The surface this antibody Fv covers is a patch of strands and two aspartate-bearing loops, with a helix at its edge. It belongs to the toxin component of an Actinomycetes toxin-antitoxin system.

Target: MGFLKSAWKHGFTREDIDHALNNPVTVHYFDGYVIVVGPSRSGHLIEVGVNDDDFVFHAMSAREKFLRRN

Starting design: VH: EVQLLESGGGLVQPGGSLRLSCAASGFSVEDGSISWVRQAPGKGLEWVSSIDNVIRMTYYADSVKGRFTISRDNSKNTLYLQMNSLRAEDTAVYYCARPSGSPSDGRHSRDVWGQGTTVTVSS VL: QAVLTQPASLSASPGASASLTCTLRSGINVGSHRIYWYQQKPGSPPQYLLRYSSDSDKQQGSGVPSRFSGSKDASANAGILLISGLQSEDEADYYCMIKHGGGLVFGGGTKLTVL

The two are predicted to dock like this:
């Protein structure tokens, strides 16, 4: 699993991202990437972006638009 | 040396079952997404199923949903495709593949395809 | 409508160039997708050639000659595989692929004949 520089912009650690990906709450599919919503190690919901090359490019506190089920 | 080796193909009657195996060497089946892709005689490539180890999900083509199950055994470094309720249209060479865009470190960015295993579904 | 459409066949002369197209279905934007290209010769598994998203986000497959290159035509909603300086060994089937909806999608393939 690779990480682009943009994955670190909001200060989440690799371990928090990995925890969220292991415990998905919702998954949202887009052209060229996926957003996975899941908890950090502290239980805070984060959104994690993964592109088609399996790079994590995005991680931040989950926005409301991703907290609703599709 | 990174390799994938498929096995378990054969002749089976419609409605029968087979389990295909894909043994990985030179990398872990946990390190990226691995797919089953099939090719019917004289036809193009058709994606069958994937296990995505980054987002930790399994995916299936509509043509096989409910009949096929992808799984892995990390202790044997092996991917499986359990095929049930087989039909004539499932006749194909089945490839195990790590298409480009796998995994987490640069050492595993290479695309890898096995040699294929043949499944024939016929009365 | 197929998600990816490729012409069934294409012929070109040795030394010339071939431009193989991979058109995405209406509603799927080529600008948002990395286009993967594979070569397959009879009796062999497919081999990865390259992928292309943009000039700053592309990858050549290991050992693939630089005369193979990728691009996009946004107005046609298509990925393009360009093969320049055609050689007889380039005669093969060529497939495009994208990741879409958690799975993979292949085009129908183009048979390239070099004559």
């Amino acid at each position: 699993m690779g990480f682009l520089k943009s994955a670190w912009k909001h200060g989440f650690t690799r371990e928090d991202i990995d925890h969220a990906l292991n415990n998905p709450v919702t998954v949202h599919y887009f052209d060229g990437y996926v957003i996975v919503v899941g908890p950090s190690r502290s239980g805070h919901l984060i959104e994690v972006g993964v592109n088609d090359d399996d790079f994590v490019f995005h991680a931040m506190s989950a926005r409301e638009k991703f907290l609703r089920r599709n | 040396e990174v390799q994938l080796l498929e096995s378990g193909g054969g002749l089976v009657q419609p409605g029968g079952s087979l389990r295909l195996s894909c043994a990985a060497s030179g990398f872990s089946v946990e390190d990226g997404s691995i797919s089953w892709v099939r090719q019917a005689p004289g036809k193009g490539l058709e994606w069958v199923s994937s296990i995505d180890n980054v987002i930790r999900m399994t995916y299936y083509a509509d043509s096989v949903k409910g009949r096929f199950t992808i799984s892995r055994d990390n202790s044997k470094n092996t991917l499986y495709l359990q095929m049930n309720s087989l039909r004539a249209e499932d006749t194909a060479v089945y490839y195990c593949a790590r298409p480009s865009g796998s995994p987490s470190d640069g050492r595993h960015s290479r695309d890898v395809w096995g040699q294929g295993t043949t499944v024939t579904v016929s009365s | 409508q197929a998600v990816l459409t490729q012409p069934a066949s294409l012929s070109a002369s040795p030394g010339a160039s071939a431009s193989l197209t991979c058109t995405l279905r209406s509603g799927i934007n080529v600008g948002s997708h990395r286009i993967y290209w594979y070569q397959q010769k009879p009796g062999s598994p497919p081999q990865y050639l390259l992928r292309y998203s943009s000039d700053s986000d592309k990858q050549q497959g290991s050992g693939v000659p630089s005369r193979f290159s990728g691009s996009k035509d946004a107005s046609a909603n298509a990925g393009i595989l360009l093969i320049s300086g055609l050689q007889s060994e380039d005669e093969a089937d060529y497939y495009c692929m994208i990741k879409h909806g958690g799975g993979l999608v292949f085009g129908g393939g183009t048979k390239l004949t070099v004559l």

Binder residues carry H: for the heavy chain or L: for the light, and target residues have no prefix. Numbering is sequential along each chain. All structures and binding effects here are computed, not measured.

Q: L:K99, in CDR-L3, rests against D52 and hydrogen-bonds to its backbone. Does L:K99Q compromise predicted binding relative to the start?

A: Yes, severely, so the start stays. The variant cannot be placed reliably on the target. Losing a positive charge beside an acidic loop is the likely cause.

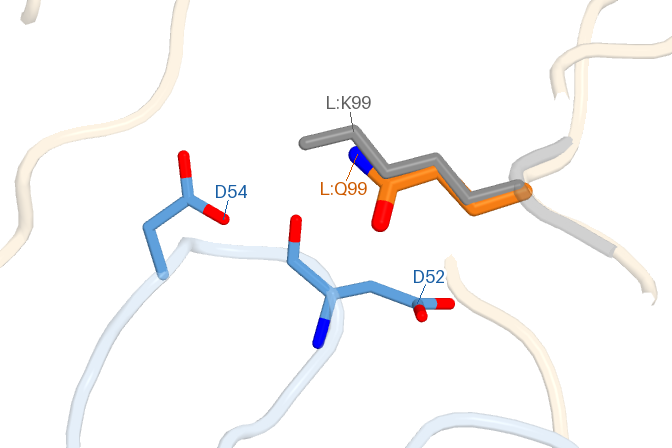
L:K99Q laid onto the earlier pose, with the old side chain gray, the new one orange, and target D52 and D54 blue. Only one of the repeated predictions is pictured each time, with dashes for its possible hydrogen bonds; only those that persist from model to model count as bonds in the text.

Q: L:S32, in CDR-L1, lies against D31. With L:S32T, is the binder expected to hold on any differently?

A: Not really, and serine stays. Threonine adds a hydrogen bond to D31, to no evident benefit.

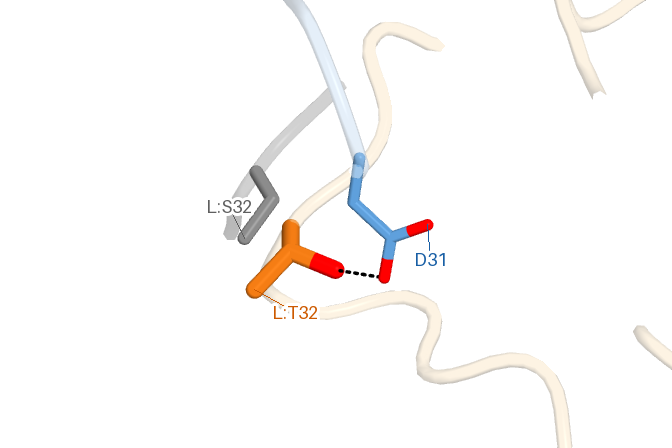
L:S32T beside target D31.

Q: Neighbouring L:H33 touches D31 and hydrogen-bonds to it. Is predicted binding gained or reduced with L:H33Y?

A: Gained, and the change is kept. Tyrosine preserves both interactions, while L:R34 now meets D52 and bonds to it through its own backbone. The larger ring may settle CDR-L1 against the target.

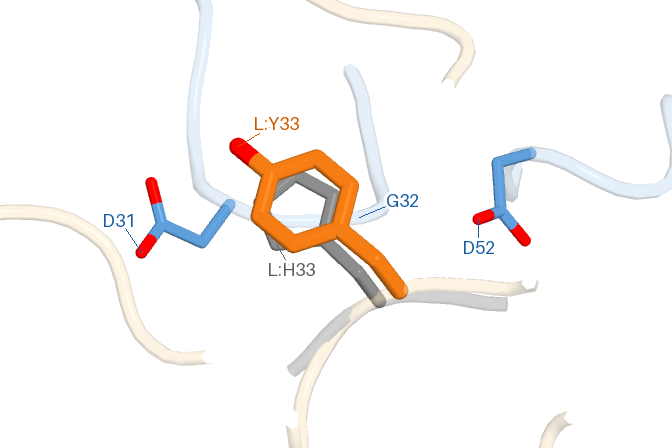
L:H33Y with target D31, G32 and D52.

Q: L:S53, in CDR-L2, makes no lasting target contact. Is L:S53K enhancing, neutral or detrimental for computed affinity?

A: Enhancing, so it carries forward. Lysine makes no lasting contact either, so contacts do not explain the gain. Longer-range attraction to the acidic surface is one possibility.

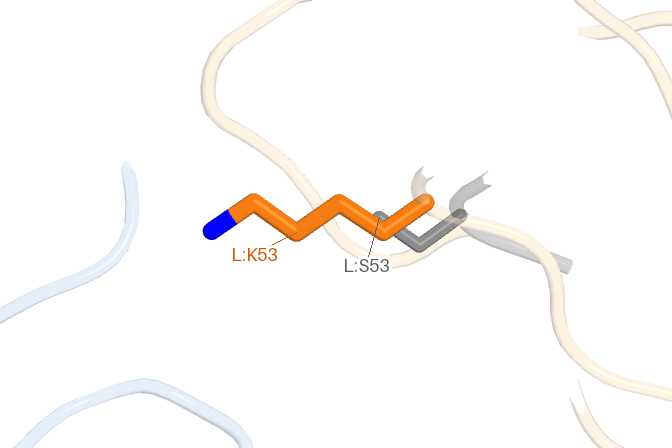
L:S53K, with no target residue near enough to draw.

Q: L:Y33 leans on D31 and hydrogen-bonds to it. Would L:Y33I bind any differently from the best design so far?

A: Yes, it is predicted to bind more weakly, and tyrosine stays. Isoleucine still touches D31, but its side chain cannot hydrogen-bond. The L:I28 contact with D31 and the L:R34 backbone bond to D52 also go, suggesting that a polar ring helps position this loop.

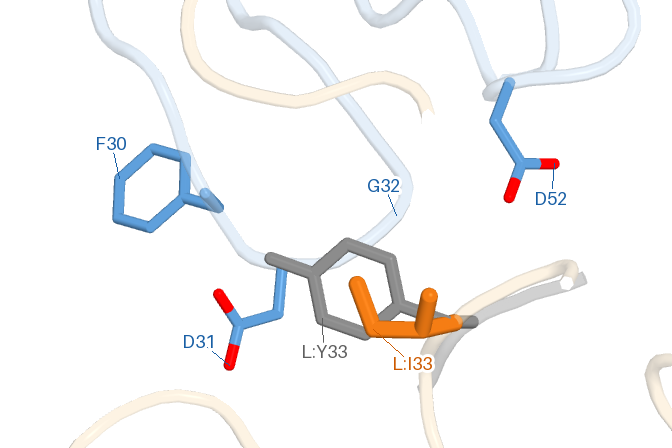
L:Y33I with target F30, D31, G32 and D52.

Q: H:Y59, in CDR-H2, touches and hydrogen-bonds to Y29. H:S102, in CDR-H3, pairs backbones with D53 and meets F55. L:K99 bonds to the D52 backbone and here salt-bridges D54. Do H:Y59S, H:S102I and L:K99S together compromise modelled binding?

A: Yes, greatly, and none is kept. No dependable bound structure emerges. Given L:K99Q, losing the lysine could be enough, but the three effects cannot be separated.

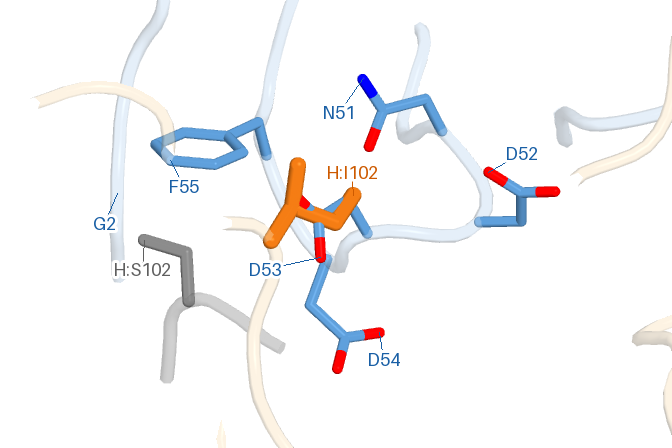
H:S102I laid onto the earlier pose, near target G2 and N51 through F55.

Q: In CDR-H3, H:S100 grazes D53, and H:G101 grazes D53 and D54. L:S32 sits against D31. With H:S100Y, H:G101R and L:S32G, does the predicted hold differ?

A: Yes, it improves, and all three carry forward. H:R101 lies against D54 in a salt bridge, while H:Y100 and L:G32 only skim the target. H:S102 rearranges its bonding to D53, and H:S104 meets F55. Charge pairing or a better loop fit could contribute, but no single change can be credited.

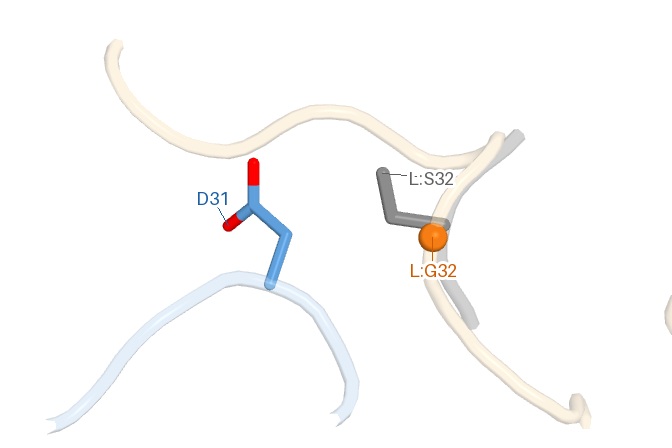
L:S32G beside target D31.

Q: In CDR-L1, L:I28 brushes D31, while L:Y33 bonds to D31 and touches G32. L:R34 contacts D52 and D53, holding D52 by a salt bridge and a backbone hydrogen bond. Is computed binding gained or reduced with L:I28L, L:Y33R and L:R34K?

A: Sharply reduced, so the set is dropped. L:R33 salt-bridges D31, and L:K34 bridges D52 and D53. However, L:L28 loses contact, and the backbone bonds from L:N29 to D31 and from L:34 to D52 disappear. Extra charge pairs apparently cannot replace a well-seated loop, though the blame cannot be apportioned.

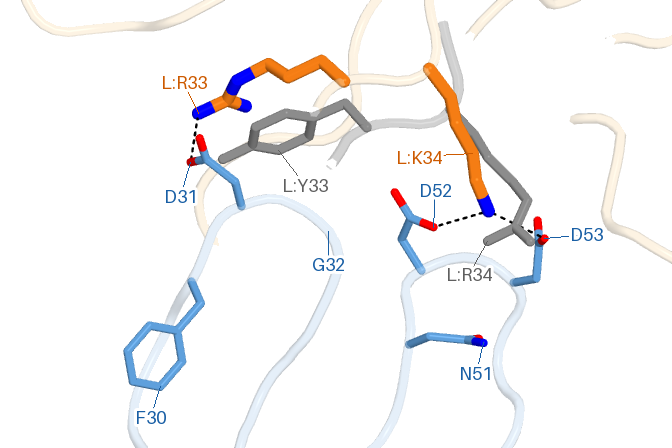
L:R34K and L:Y33R with target residues including D31, D52 and D53.

Q: H:R107, in CDR-H3, bonds to the backbones of D53 and D54 and rests on F55. Is H:R107M enhancing, neutral or detrimental for predicted affinity?

A: Neutral, and arginine stays. Methionine only brushes M1, and H:R101 loses its hold on D54. These contacts seem to add little overall, perhaps because arginine must shed water to make them.

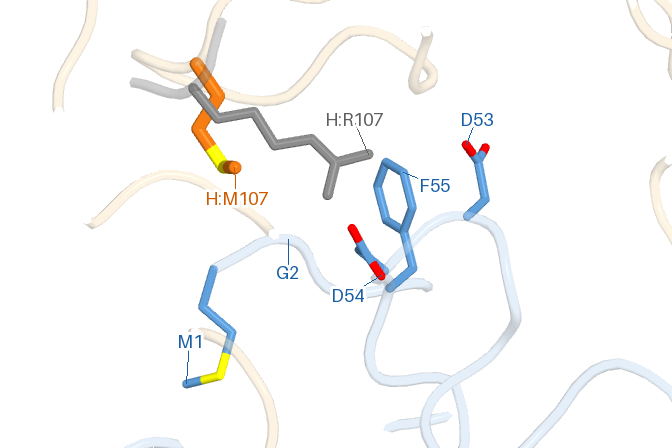
H:R107M with target M1, G2, D53, D54 and F55.

Q: L:K99 still touches D52 and bonds to its backbone. Would L:K99E alter modelled binding relative to the best design so far?

A: Yes, it is far weaker, and lysine stays. Glutamate hardly reaches D52, and heavy-chain contacts from H:V54 to V50 and H:S102 to F55 are lost, although others form. Repulsion from the acidic loop probably shifts the binder.

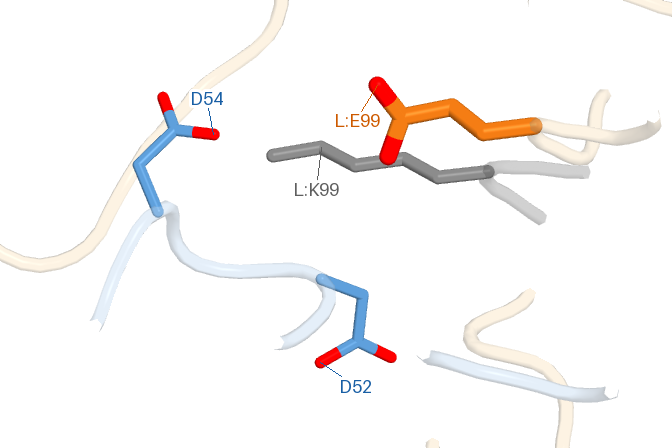
L:K99E with target D52 and D54.

Q: L:G101, in CDR-L3, has only glancing contact with Y29. If we swap in L:G101E, is the binder expected to hold on differently?

A: Not really, so glycine remains. Glutamate lies against Y29, but the added contact seems to be worth little.

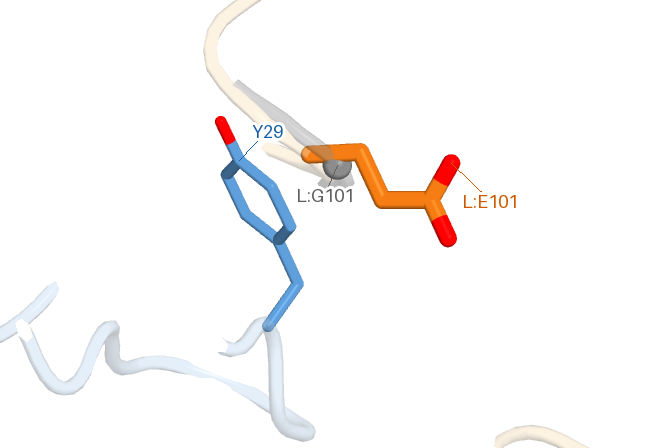
L:G101E beside target Y29.

Q: L:G32 lightly touches D31, G32 and D52. Is predicted binding gained or reduced with L:G32D?

A: Reduced, and the change is dropped. The new aspartate presses against D31, L:N29 loses its bond to D31, and L:Y33 leaves G32. Repulsion between neighbouring carboxylates is the likely reason, as uncharged threonine is tolerated here.

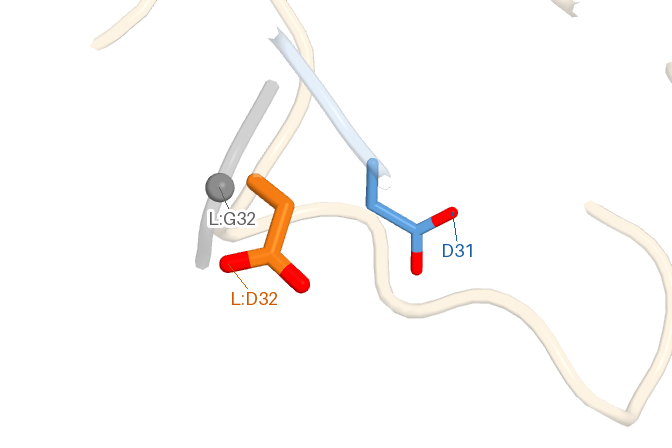
L:G32D beside target D31.

Q: H:R107 contacts F55 and the backbones of D53 and D54. Is H:R107I enhancing, neutral or detrimental for computed affinity?

A: Neutral, and it is not adopted. Like methionine, isoleucine merely grazes M1, and the H:R101 salt bridge goes. This again suggests that these arginine contacts are dispensable.

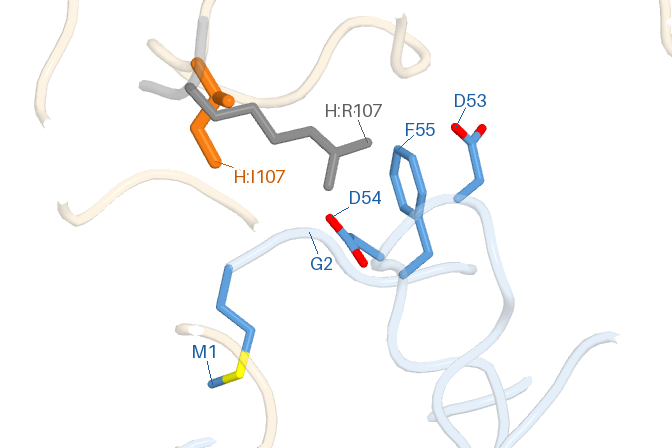
H:R107I with target M1, G2, D53, D54 and F55.

Q: H:R101 lies against D54 in a salt bridge. Would H:R101N leave predicted binding any different?

A: Essentially no, and arginine stays. Asparagine touches and hydrogen-bonds to D54, which H:R107 now also rests against. A neutral polar side chain appears sufficient, so this salt bridge is unlikely to explain the earlier three-change gain.

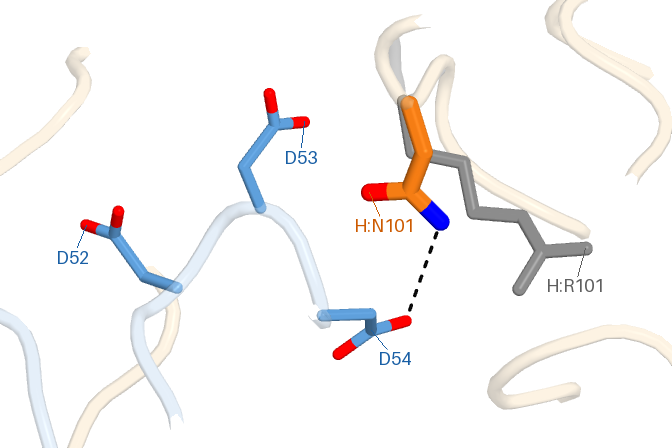
H:R101N with target D52, D53 and D54.

Q: L:N29, in CDR-L1, bonds to D31 through its own backbone. Does L:N29R compromise modelled binding?

A: No, it matches the best design so far, which stands. Arginine makes the same backbone bond, so the side chain probably matters little.

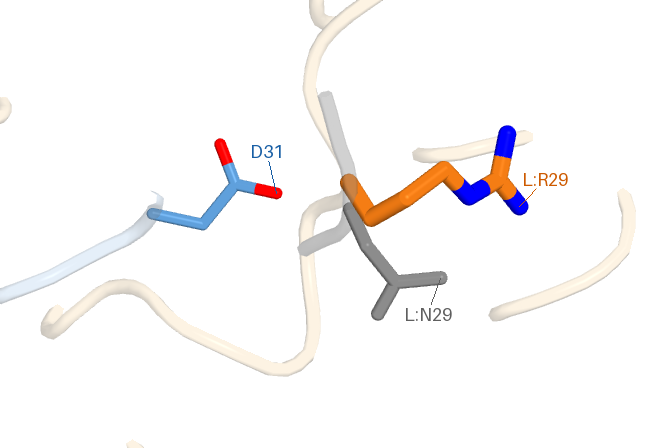
L:N29R beside target D31.

The overall best design carries L:H33Y, L:S53K, H:S100Y, H:G101R and L:S32G. It is predicted to bind far better than the start, with a confidently modelled interface.

Final design: VH: EVQLLESGGGLVQPGGSLRLSCAASGFSVEDGSISWVRQAPGKGLEWVSSIDNVIRMTYYADSVKGRFTISRDNSKNTLYLQMNSLRAEDTAVYYCARPYRSPSDGRHSRDVWGQGTTVTVSS VL: QAVLTQPASLSASPGASASLTCTLRSGINVGGYRIYWYQQKPGSPPQYLLRYKSDSDKQQGSGVPSRFSGSKDASANAGILLISGLQSEDEADYYCMIKHGGGLVFGGGTKLTVL

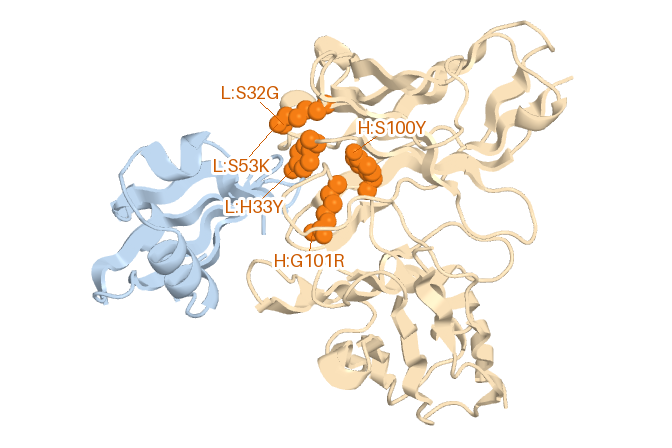
The final complex, with the target pale blue, the binder pale orange, and side chains that differ from the start as orange spheres.

The predictions favor a light chain that meets the acidic loops, at D31 and D52 to D54, with positive charge and well-placed hydrogen bonds. The clearest preferences are lysine at L:99, tyrosine at L:33 and, outside the direct contacts, lysine at L:53. A small uncharged residue suits L:32. L:R34 and framework L:R51 pair with D52 and D53, hydrophobic H:V54 and H:I55 cover the strands around V50, and H:Y59 meets Y29, though none of these is tested alone.

CDR-H3 appears more forgiving, accepting arginine or asparagine at H:101 and arginine, methionine or isoleucine at H:107. The predictions argue against removing the charge at L:99, putting an acid there or at L:32, placing isoleucine at L:33, or trading the backbone bonds of CDR-L1 for more salt bridges.